Fitting an antibody to a Roadblock/LAMTOR2 domain

The surface this antibody covers combines helices, a partly hydrophobic stretch of strand, loops bearing charged residues and prolines, and both ends of the target chain. It belongs to a Roadblock/LAMTOR2 domain-containing protein from Pseudomonadota, and the sequence may be just one domain of it.

Target sequence: MATLNEICKGILGDVEGAVGCAVVDLNSGLMLASAHSVPYFSQTYIDAVAAASVEMFRGKNIVAVEKLLASQRGVPVSKSIQEMQMTTAGTFHFMSVIPEKPDALVVLITSRKANLGMGWSALRRALGEIAPLCP

Starting antibody Fv: VH: QVQLVQSGSEVKKPGASVTVSCKASGYTFTDYLVHWVRQAPGQGLEWIGWILPQNGGTNYGQKFEDRVSMTRETSISTAYMELRSLRSDDTAVYYCLTQSLSTSIYLDYWGQGTLVTVSS VL: DIQMTQSPSTLSASVGDRVTITCRASQTVNSWVAWYQQKPGKAPNILIYKASNLYNGVPARFSGGGSGTEFTLTISGLQPDDFATYYCQQNYSRGWTFGQGTKVEIK

Here is the predicted structure of the unmutated complex.
Amino acid sequence: MATLNEICKGILGDVEGAVGCAVVDLNSGLMLASAHSVPYFSQTYIDAVAAASVEMFRGKNIVAVEKLLASQRGVPVSKSIQEMQMTTAGTFHFMSVIPEKPDALVVLITSRKANLGMGWSALRRALGEIAPLCP
Amino acid sequence: QVQLVQSGSEVKKPGASVTVSCKASGYTFTDYLVHWVRQAPGQGLEWIGWILPQNGGTNYGQKFEDRVSMTRETSISTAYMELRSLRSDDTAVYYCLTQSLSTSIYLDYWGQGTLVTVSS
Amino acid sequence: DIQMTQSPSTLSASVGDRVTITCRASQTVNSWVAWYQQKPGKAPNILIYKASNLYNGVPARFSGGGSGTEFTLTISGLQPDDFATYYCQQNYSRGWTFGQGTKVEIK
């Protein structure tokens, strides 16, 4: 049986150009698991990525927008952001919550040489394995 | 074979603190969350929180946030739960638990339980 | 927090009976519900995970069902070993919540 760390490692092996993969608990803001292929991917760096991801998906500005939308639509709006694609000068970032377990976030970081379709395919295929291992 | 062995029973007075230990064996301690759950006499199960031994990160139930601290010592594969400012309704059996290595879905490895009695 | 409400609180039954225990969540938990059996003086044992999956080694007379907010545990052909307390539990979001328990007693 695979651990979360082993699943992250498997995602790295499935994507040419992958440099890091992590599972984040959005409720606590903690990194539950990670794997990487580069020396600079320290625990301090990984923790910063997790904290940034929590702000991107569940930060107070996002919550404020969701509250405004809920008021305007007359229905609850929460935890609405599902996926993000982020491109930096050197990297692609693939970030997805697990739809059936929305406090779990999976992050894949690749070099710019990675195929975007392959990155999303590998990440999405892993969501079913990751979900039951999250708190 | 996975095993969680807890420290012995404790008797405490209101206002004191208690620490329960949980020593793990038979699996890679740092790979899995340790949860703490309690059960008052004749009552149901109540989740207290979890610790991730890999980095020491914690998530506590709202009821316990101000009074509980969870720590671990990875070199001896041991998790600890401290509950402070004890009161009589904290009398319970305290369990540590971790997920199965074979199923990885829900916790099926429980410690034997530690009775904490709080009485004046 | 997500509330898990079990019913009934106590259930009297005879060996051979079919019994059903219900668990209602205060909001959707999709299928992230487990069922546990606990006998006096012992830690709980898992029976069912992810609403309907039988845990390895659990007798086939146990089954689970439901999704969203309504879940059931069914014991078909109750055995003497099945007189115990049963708990549902969610692990969908915001930490865990257990139901209050259902004690299954011999009639």
């Amino acid at each position: 049986m695979a651990t979360l760390n082993e699943i992250c490692k498997g995602i790295l092996g499935d994507v040419e150009g992958a440099v890091g993969c992590a599972v984040v608990d959005l409720n606590s803001g903690l990194m539950l698991a990670s794997a990487h292929s580069v020396p600079y991917f320290s625990q301090t760096y990984i923790d910063a990525v997790a904290a940034a991801s929590v702000e991107m998906f569940r930060g107070k500005n996002i919550v404020a927008v969701e509250k405004l939308l809920a008021s305007q639509r007359g229905v609850p709006v929460s935890k609405s952001i599902q996926e993000m694609q982020m491109t930096t000068a050197g990297t692609f970032h693939f970030m997805s919550v697990i739809p059936e377990k929305p406090d779990a976030l999976v992050v894949l970081i690749t070099s710019r040489k990675a195929n975007l379709g392959m990155g999303w395919s590998a990440l999405r295929r892993a969501l079913g394995e990751i979900a039951p291992l999250c708190p | 074979q996975v095993q969680l062995v807890q420290s012995g029973s404790e008797v405490k007075k209101p206002g004191a603190s208690v620490t329960v230990s949980c020593k793990a064996s038979g699996y890679t301690f740092t790979d899995y969350l340790v949860h703490w759950v309690r059960q008052a006499p004749g009552q149901g199960l109540e989740w207290i929180g979890w610790i991730l031994p890999q980095n020491g990160g914690t998530n506590y139930g709202q009821k316990f946030e101000d009074r509980v601290s969870m720590t671990r010592e990875t070199s001896i594969s041991t998790a600890y739960m401290e509950l402070r400012s004890l009161r009589s309704d904290d009398t319970a059996v305290y369990y540590c638990l971790t997920q199965s290595l074979s199923t990885s879905i829900y916790l099926d490895y429980w410690g034997q339980g530690t009775l904490v009695t709080v009485s004046s | 927090d997500i509330q898990m409400t079990q019913s009934p609180s106590t259930l009297s039954a005879s060996v051979g009976d079919r019994v059903t225990i219900t668990c209602r969540a205060s909001q959707t938990v999709n299928s992230w519900v487990a069922w546990y059996q606990q006998k006096p003086g012992k830690a709980p044992n898992i029976l069912i995970y992810k609403a309907s999956n039988l845990y390895n080694g659990v007798p086939a007379r146990f089954s689970g069902g439901g999704s969203g907010t309504e879940f059931t545990l069914t014991i078909s052909g109750l055995q003497p070993d099945d007189f115990a307390t049963y708990y549902c539990q969610q692990n969908y979001s915001r930490g865990w919540t257990f139901g209050q328990g259902t004690k299954v007693e011999i009639k």

Every effect here rests on how a model rates a predicted interface, so structures and outcomes alike are computed, not measured. Binder residues are marked heavy or light and numbered sequentially along each chain, without an antibody numbering scheme.

1. Problem: Light Asn91, in CDR-L3, hydrogen-bonds through its backbone to target Lys101. Could Asn91 to Ser cost the starting design some of its predicted grip? Solution: Yes, the modelled grip loosens sharply, and the variant cannot be placed reliably. Serine has the same backbone groups, so that bond alone does not explain the loss.

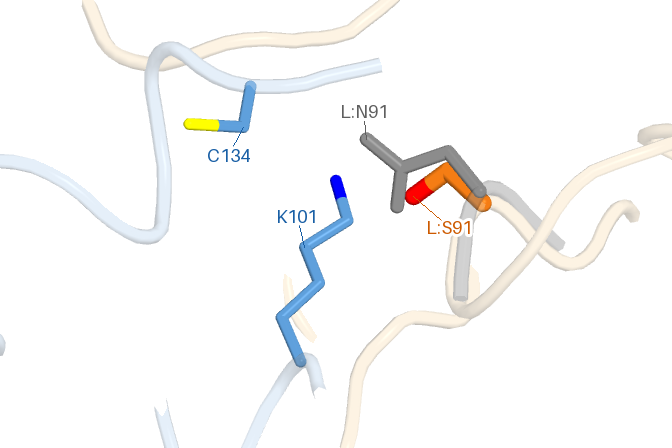
Light Asn91 to Ser, with the old side chain gray, the new one orange, and target Lys101 and Cys134 blue. Dashes in these pictures mark polar contacts in a single prediction; the text counts only contacts that most of the models share.

2. Problem: Heavy Trp50, in CDR-H2, rests against target Leu30, Leu32 and Pro135. Does the Trp50 to Tyr variant lose or gain predicted affinity? Solution: It gains predicted affinity and becomes the best design so far. Tyrosine keeps those contacts and hydrogen-bonds to target Asp25, so a ring tipped with a hydroxyl probably suits this hydrophobic patch with its acidic edge. Elsewhere, light Tyr92 picks up target Glu100, while heavy Asp31 leaves target Thr3.

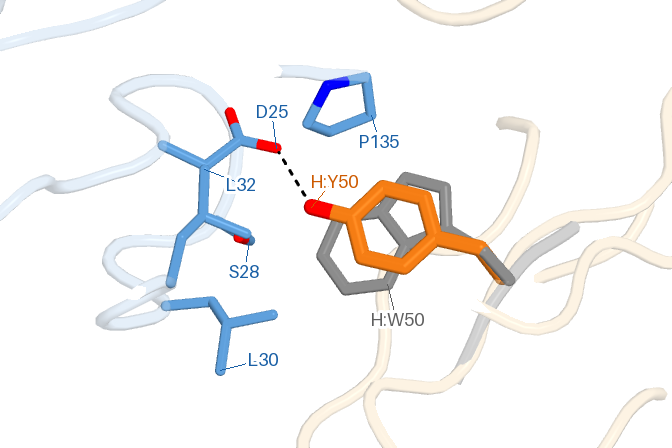
Heavy Trp50 to Tyr beside target Asp25, Leu30, Leu32 and Pro135.

3. Problem: Heavy Gln99, in CDR-H3, lies against target Pro135. Does Gln99 to Tyr make the modelled association less stable? Solution: Yes, predicted stability falls. Tyrosine touches target Cys134 and Pro135 and hydrogen-bonds to the Cys134 backbone, but light Tyr92 loses target Glu100. The larger ring may gain its contacts at the expense of the wider fit.

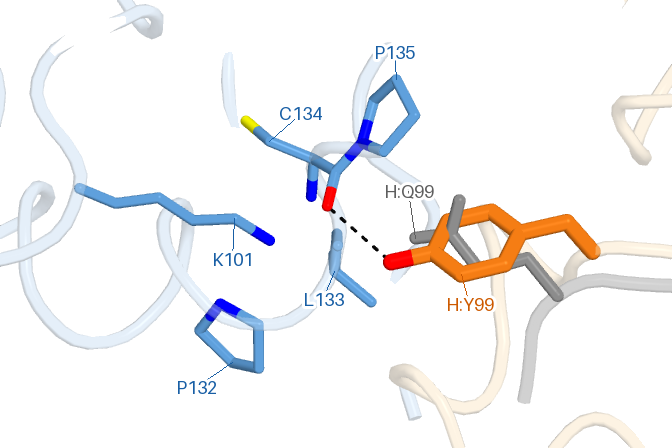
Heavy Gln99 to Tyr near target Leu133, Cys134 and Pro135.

4. Problem: Heavy Tyr50 now engages target Asp25, Leu30, Leu32 and Pro135. Could Tyr50 to Val weaken the predicted grip? Solution: Yes, the computed grip loosens. Valine makes no lasting contact, and light Tyr92 again loses target Glu100. The side chain is probably too short to reach a patch that both aromatic residues cover.

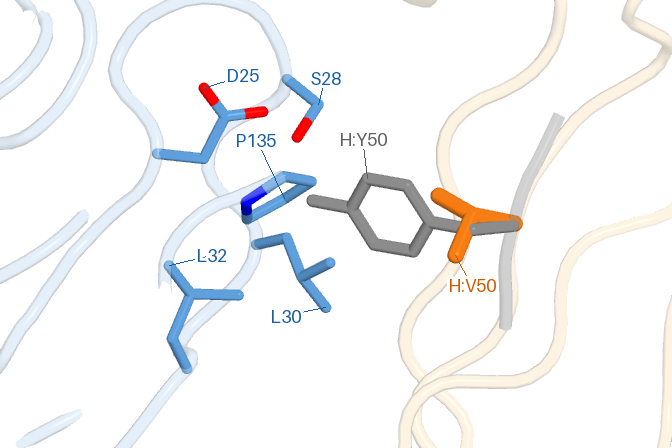
Heavy Tyr50 to Val with target Asp25, Leu30, Leu32 and Pro135.

5. Problem: Light Trp32, in CDR-L1, covers target Glu100, Lys101, Ala131 and Pro132 and hydrogen-bonds to the Glu100 backbone. Does Trp32 to His lower or raise predicted affinity? Solution: Predicted affinity drops steeply, and no dependable binding arrangement emerges. The smaller ring likely cannot span both the target's loop and its neighbouring helix.

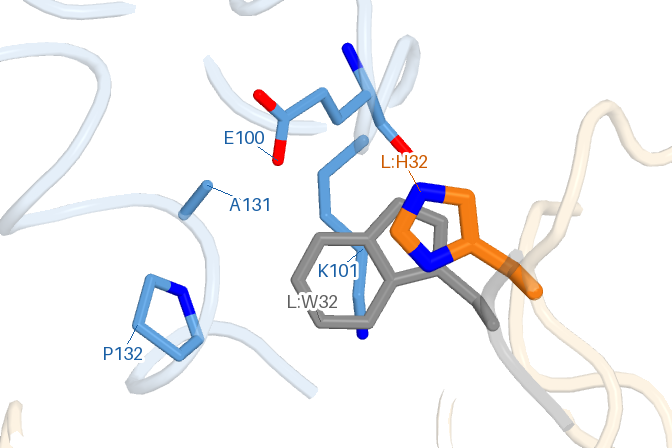
Light Trp32 to His with target Glu100, Lys101, Ala131 and Pro132.

6. Problem: Heavy Leu33 contacts target Pro135, heavy Leu52 contacts target Leu32, and heavy Ser100 has no regular partner. Do Leu33 to Ser, Leu52 to Pro and Ser100 to Glu together destabilize the modelled association? Solution: Yes, it is predicted to be far less stable, and its geometry is uncertain. Lost hydrophobic contact or a proline-distorted CDR-H2 could be responsible, but the effects cannot be separated.

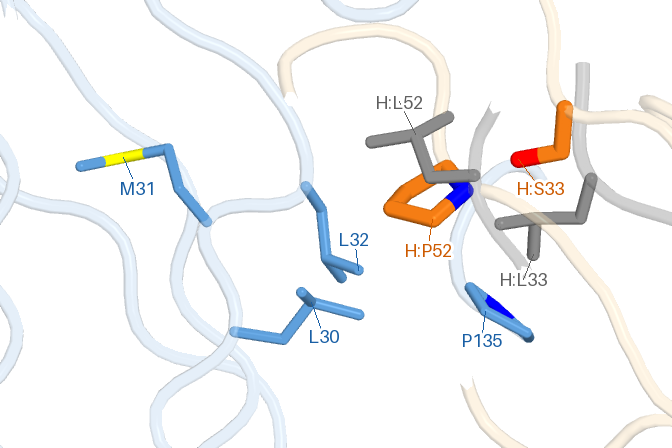
Heavy Leu52 to Pro and Leu33 to Ser near target Leu30, Met31, Leu32 and Pro135.

7. Problem: Light Tyr92, in CDR-L3, leans on target Glu100 and Pro102. Could Tyr92 to Gly cost the binder some predicted grip? Solution: Yes, the modelled grip loosens greatly. Glycine only grazes target Glu100, Lys101 and Pro102. Removing the ring probably sacrifices packing and may also make the binder's loop floppier.

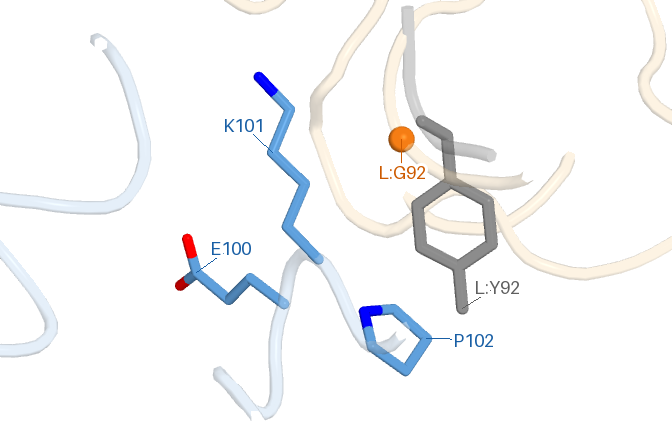
Light Tyr92 to Gly beside target Glu100, Lys101 and Pro102.

8. Problem: Heavy Tyr50 joins target Asp25 and the hydrophobic patch, heavy Leu52 meets target Leu32, and the backbone of light Arg94 bonds to target Asp103. Does combining Tyr50 to Asp, Leu52 to Tyr and Arg94 to Tyr lose or gain predicted affinity? Solution: It loses a great deal of predicted affinity, leaving no trustworthy placement. An acid facing target Asp25 is a plausible cause, though none of these substitutions is tested alone.

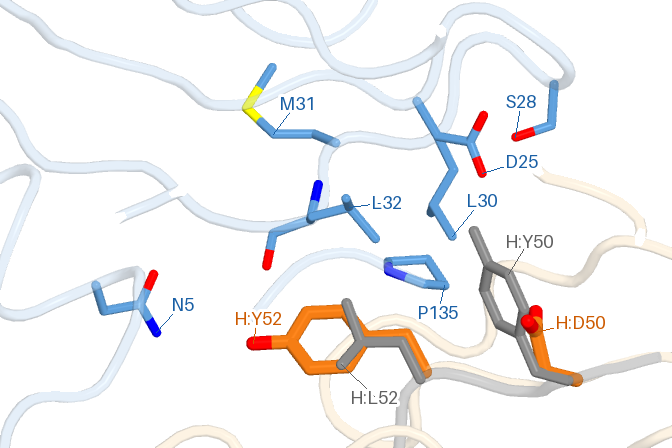
Heavy Tyr50 to Asp and Leu52 to Tyr, laid onto the earlier design's pose, near target Asp25, Leu30, Leu32 and Pro135.

9. Problem: Heavy Tyr106, in CDR-H3, makes no consistent target contact. Does Tyr106 to Met make the modelled association less stable? Solution: No, predicted stability is about the same. Methionine finds no partner either, which probably explains the tolerance. The best design so far keeps its tyrosine.

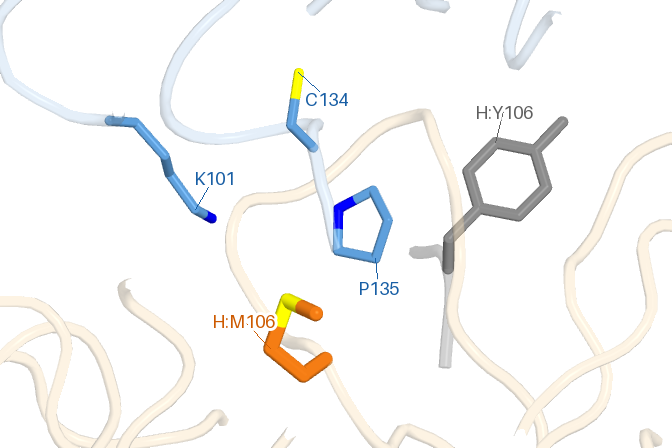
Heavy Tyr106 to Met, with the old binder laid onto the new pose, near target Lys101, Cys134 and Pro135.

10. Problem: Heavy Gly57, in CDR-H2, just brushes target Leu30. Could Gly57 to Glu loosen the predicted grip? Solution: Yes, the computed grip is far weaker, with no clear docking position. There may be little room for a charged side chain beside that leucine, or the loop may need glycine's backbone freedom.

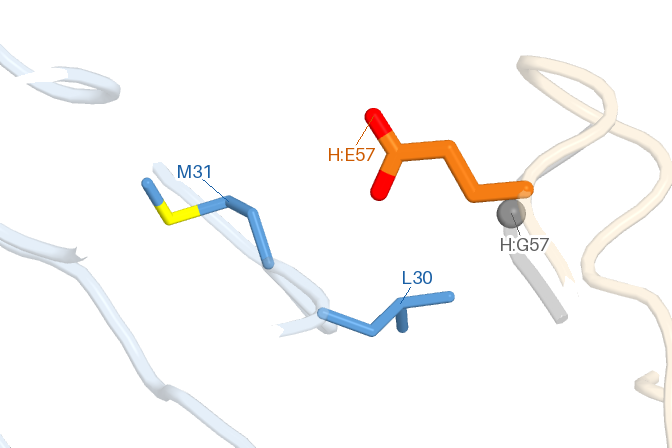
Heavy Gly57 to Glu beside target Leu30 and Met31.

11. Problem: Heavy Asp31, in CDR-H1, has no persistent target contact in the best design so far. Does the Asp31 to Ala variant lose or gain predicted affinity? Solution: It loses predicted affinity. Alanine has no stable partner either, so the contacts do not explain this result.

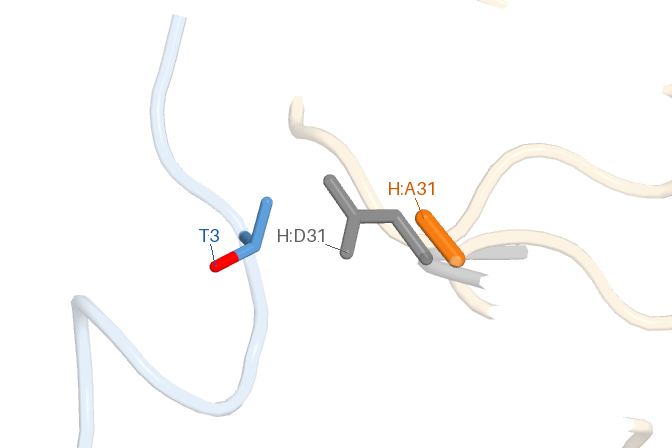
Heavy Asp31 to Ala with target Thr3.

12. Problem: Heavy Leu101 skims target Leu133, light Tyr92 rests on target Glu100 and Pro102, and light Trp96 grazes target Pro135. Do Leu101 to Asp, Tyr92 to Phe and Trp96 to Tyr make the modelled association less stable? Solution: Yes, predicted stability falls sharply, and the binder's position becomes uncertain. A new charge near a hydrophobic residue may be costly, but either aromatic substitution could also contribute.

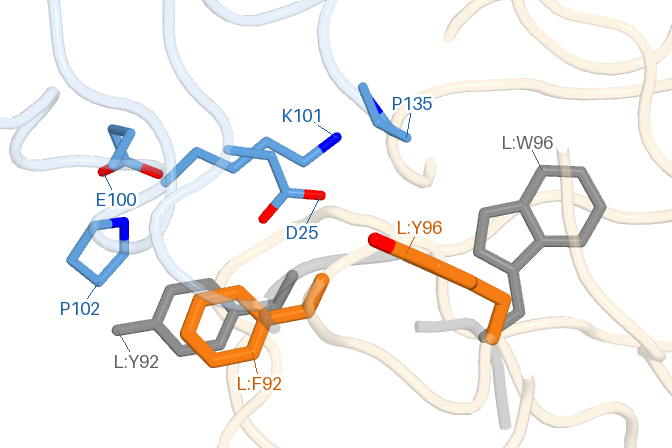
Light Tyr92 to Phe and Trp96 to Tyr near target Glu100, Lys101, Pro102 and Pro135.

13. Problem: Light Tyr92 sits against target Glu100 and Pro102. Could Tyr92 to Gln cost some predicted grip? Solution: Yes, the modelled grip loosens. Glutamine keeps both contacts and bonds to the Glu100 backbone, but light Asn30 loses its bond to that backbone, and light Ser93 loses its bonds to target Lys79 and Asp103. Taken with the glycine variant, this suggests that the ring both packs and helps position its neighbours.

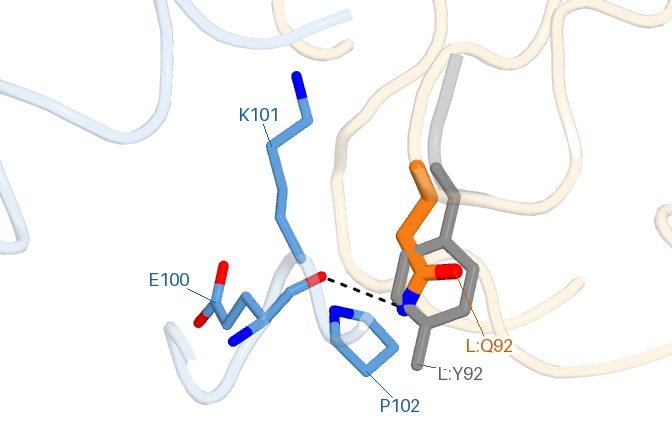
Light Tyr92 to Gln beside target Glu100, Lys101 and Pro102.

14. Problem: Light Asn30, in CDR-L1, hydrogen-bonds to the backbone of target Glu100. Does Asn30 to Lys lower or raise predicted affinity? Solution: Predicted affinity rises, making this the best design so far. Lysine bonds to the backbone of target Pro99 and lies along Glu100, which gains another hydrogen bond from light Trp32. A long, positive side chain likely suits this acidic spot.

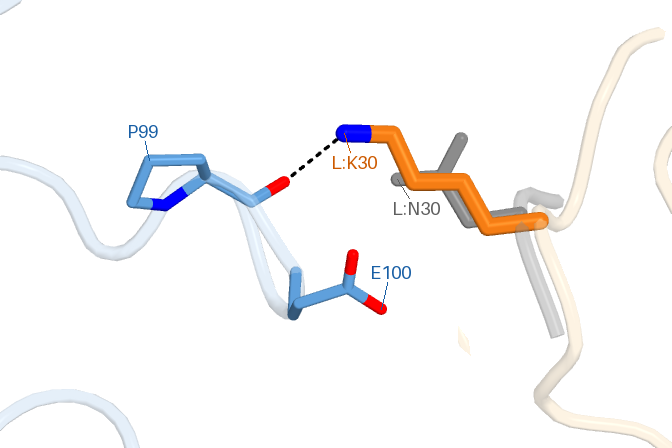
Light Asn30 to Lys with target Pro99 and Glu100.

15. Problem: In CDR-H3, heavy Ser102 only brushes target Met1, while heavy Ser104 and Ile105 lack regular partners. Do Ser102 to Arg, Ser104 to His and Ile105 to Ser destabilize the modelled association? Solution: No, it is predicted to be more stable, and all three are carried forward. Arginine settles against target Met1 and Thr3, and the histidine and serine graze Met1. Light Lys30 gains a salt bridge to target Glu100, and light Ser93 meets target Pro102. Better coverage of the target's N-terminus may be the reason, but the credit belongs to the set.

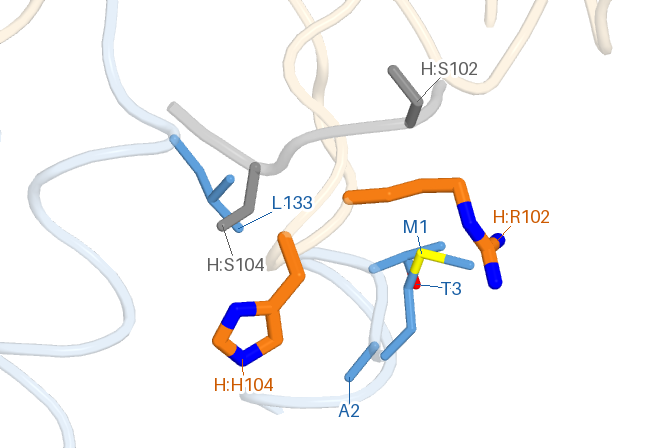
Heavy Ser102 to Arg and Ser104 to His, with the old binder laid onto the new pose, near target Met1, Ala2, Thr3 and Leu133.

16. Problem: Heavy Tyr50 engages target Asp25 and the hydrophobic patch, heavy Asn55 bonds to the backbone of target Met31, and heavy Arg102 covers target Met1 and Thr3. Could Tyr50 to Trp, Asn55 to Ser and Arg102 to Ser weaken the predicted grip? Solution: Yes, the computed grip loosens greatly. Tryptophan retains only target Leu30 and Pro135, heavy Ser55 has no lasting partner, and heavy Ser102 merely skims target Met1 and Leu133. Heavy Asn59 also loses its bond to target Asp25, and heavy Thr103 leaves target Glu129. Variant 2 suggests that the tryptophan contributes, though its share is unknown.

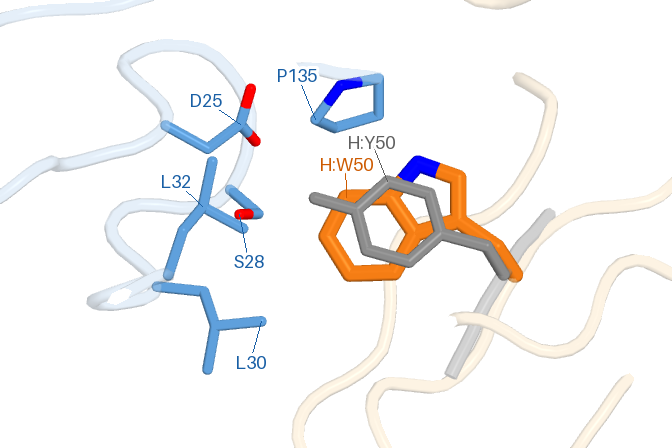
Heavy Tyr50 to Trp beside target Asp25, Leu30, Leu32 and Pro135.

The best design overall is variant 15, predicted to bind far better than the start. It carries heavy Trp50 to Tyr, Ser102 to Arg, Ser104 to His and Ile105 to Ser, plus light Asn30 to Lys.

Final sequence: VH: QVQLVQSGSEVKKPGASVTVSCKASGYTFTDYLVHWVRQAPGQGLEWIGYILPQNGGTNYGQKFEDRVSMTRETSISTAYMELRSLRSDDTAVYYCLTQSLRTHSYLDYWGQGTLVTVSS VL: DIQMTQSPSTLSASVGDRVTITCRASQTVKSWVAWYQQKPGKAPNILIYKASNLYNGVPARFSGGGSGTEFTLTISGLQPDDFATYYCQQNYSRGWTFGQGTKVEIK

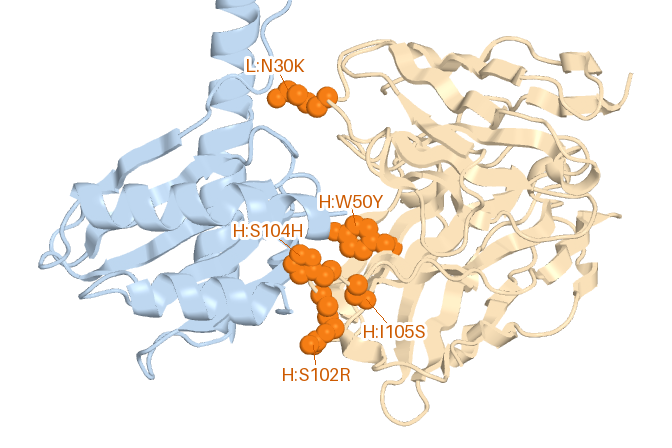
The whole final complex, with the target pale blue, the binder pale orange and the side chains that differ from the start as orange spheres.

On the heavy chain, the predictions favor tyrosine at position 50, where it covers target Leu30, Leu32 and Pro135 while bonding to Asp25. Heavy Leu33 and Leu52 share that patch, and heavy Gln54, Asn55, Asn59 and Gln99 supply hydrogen bonds. Heavy Arg102, His104 and Ser105 are favored as a group by the target's N-terminus, where heavy Leu101 and Thr103 pair backbone to backbone with target Leu4 and Ala2.

On the light chain, the predictions favor large aromatics at positions 32 and 92 against the target loop around Glu100, with lysine at position 30 to meet its charge. Light Asn91 is best kept, as are the bonds from light Ser93 to target Lys79 and Asp103.

The predictions disfavor shrinking the aromatics at heavy 50, light 32 and light 92, or placing glutamate at heavy 57, tyrosine at heavy 99 or alanine at heavy 31. They also warn against valuing a new hydrogen bond without checking which neighbouring contacts it costs.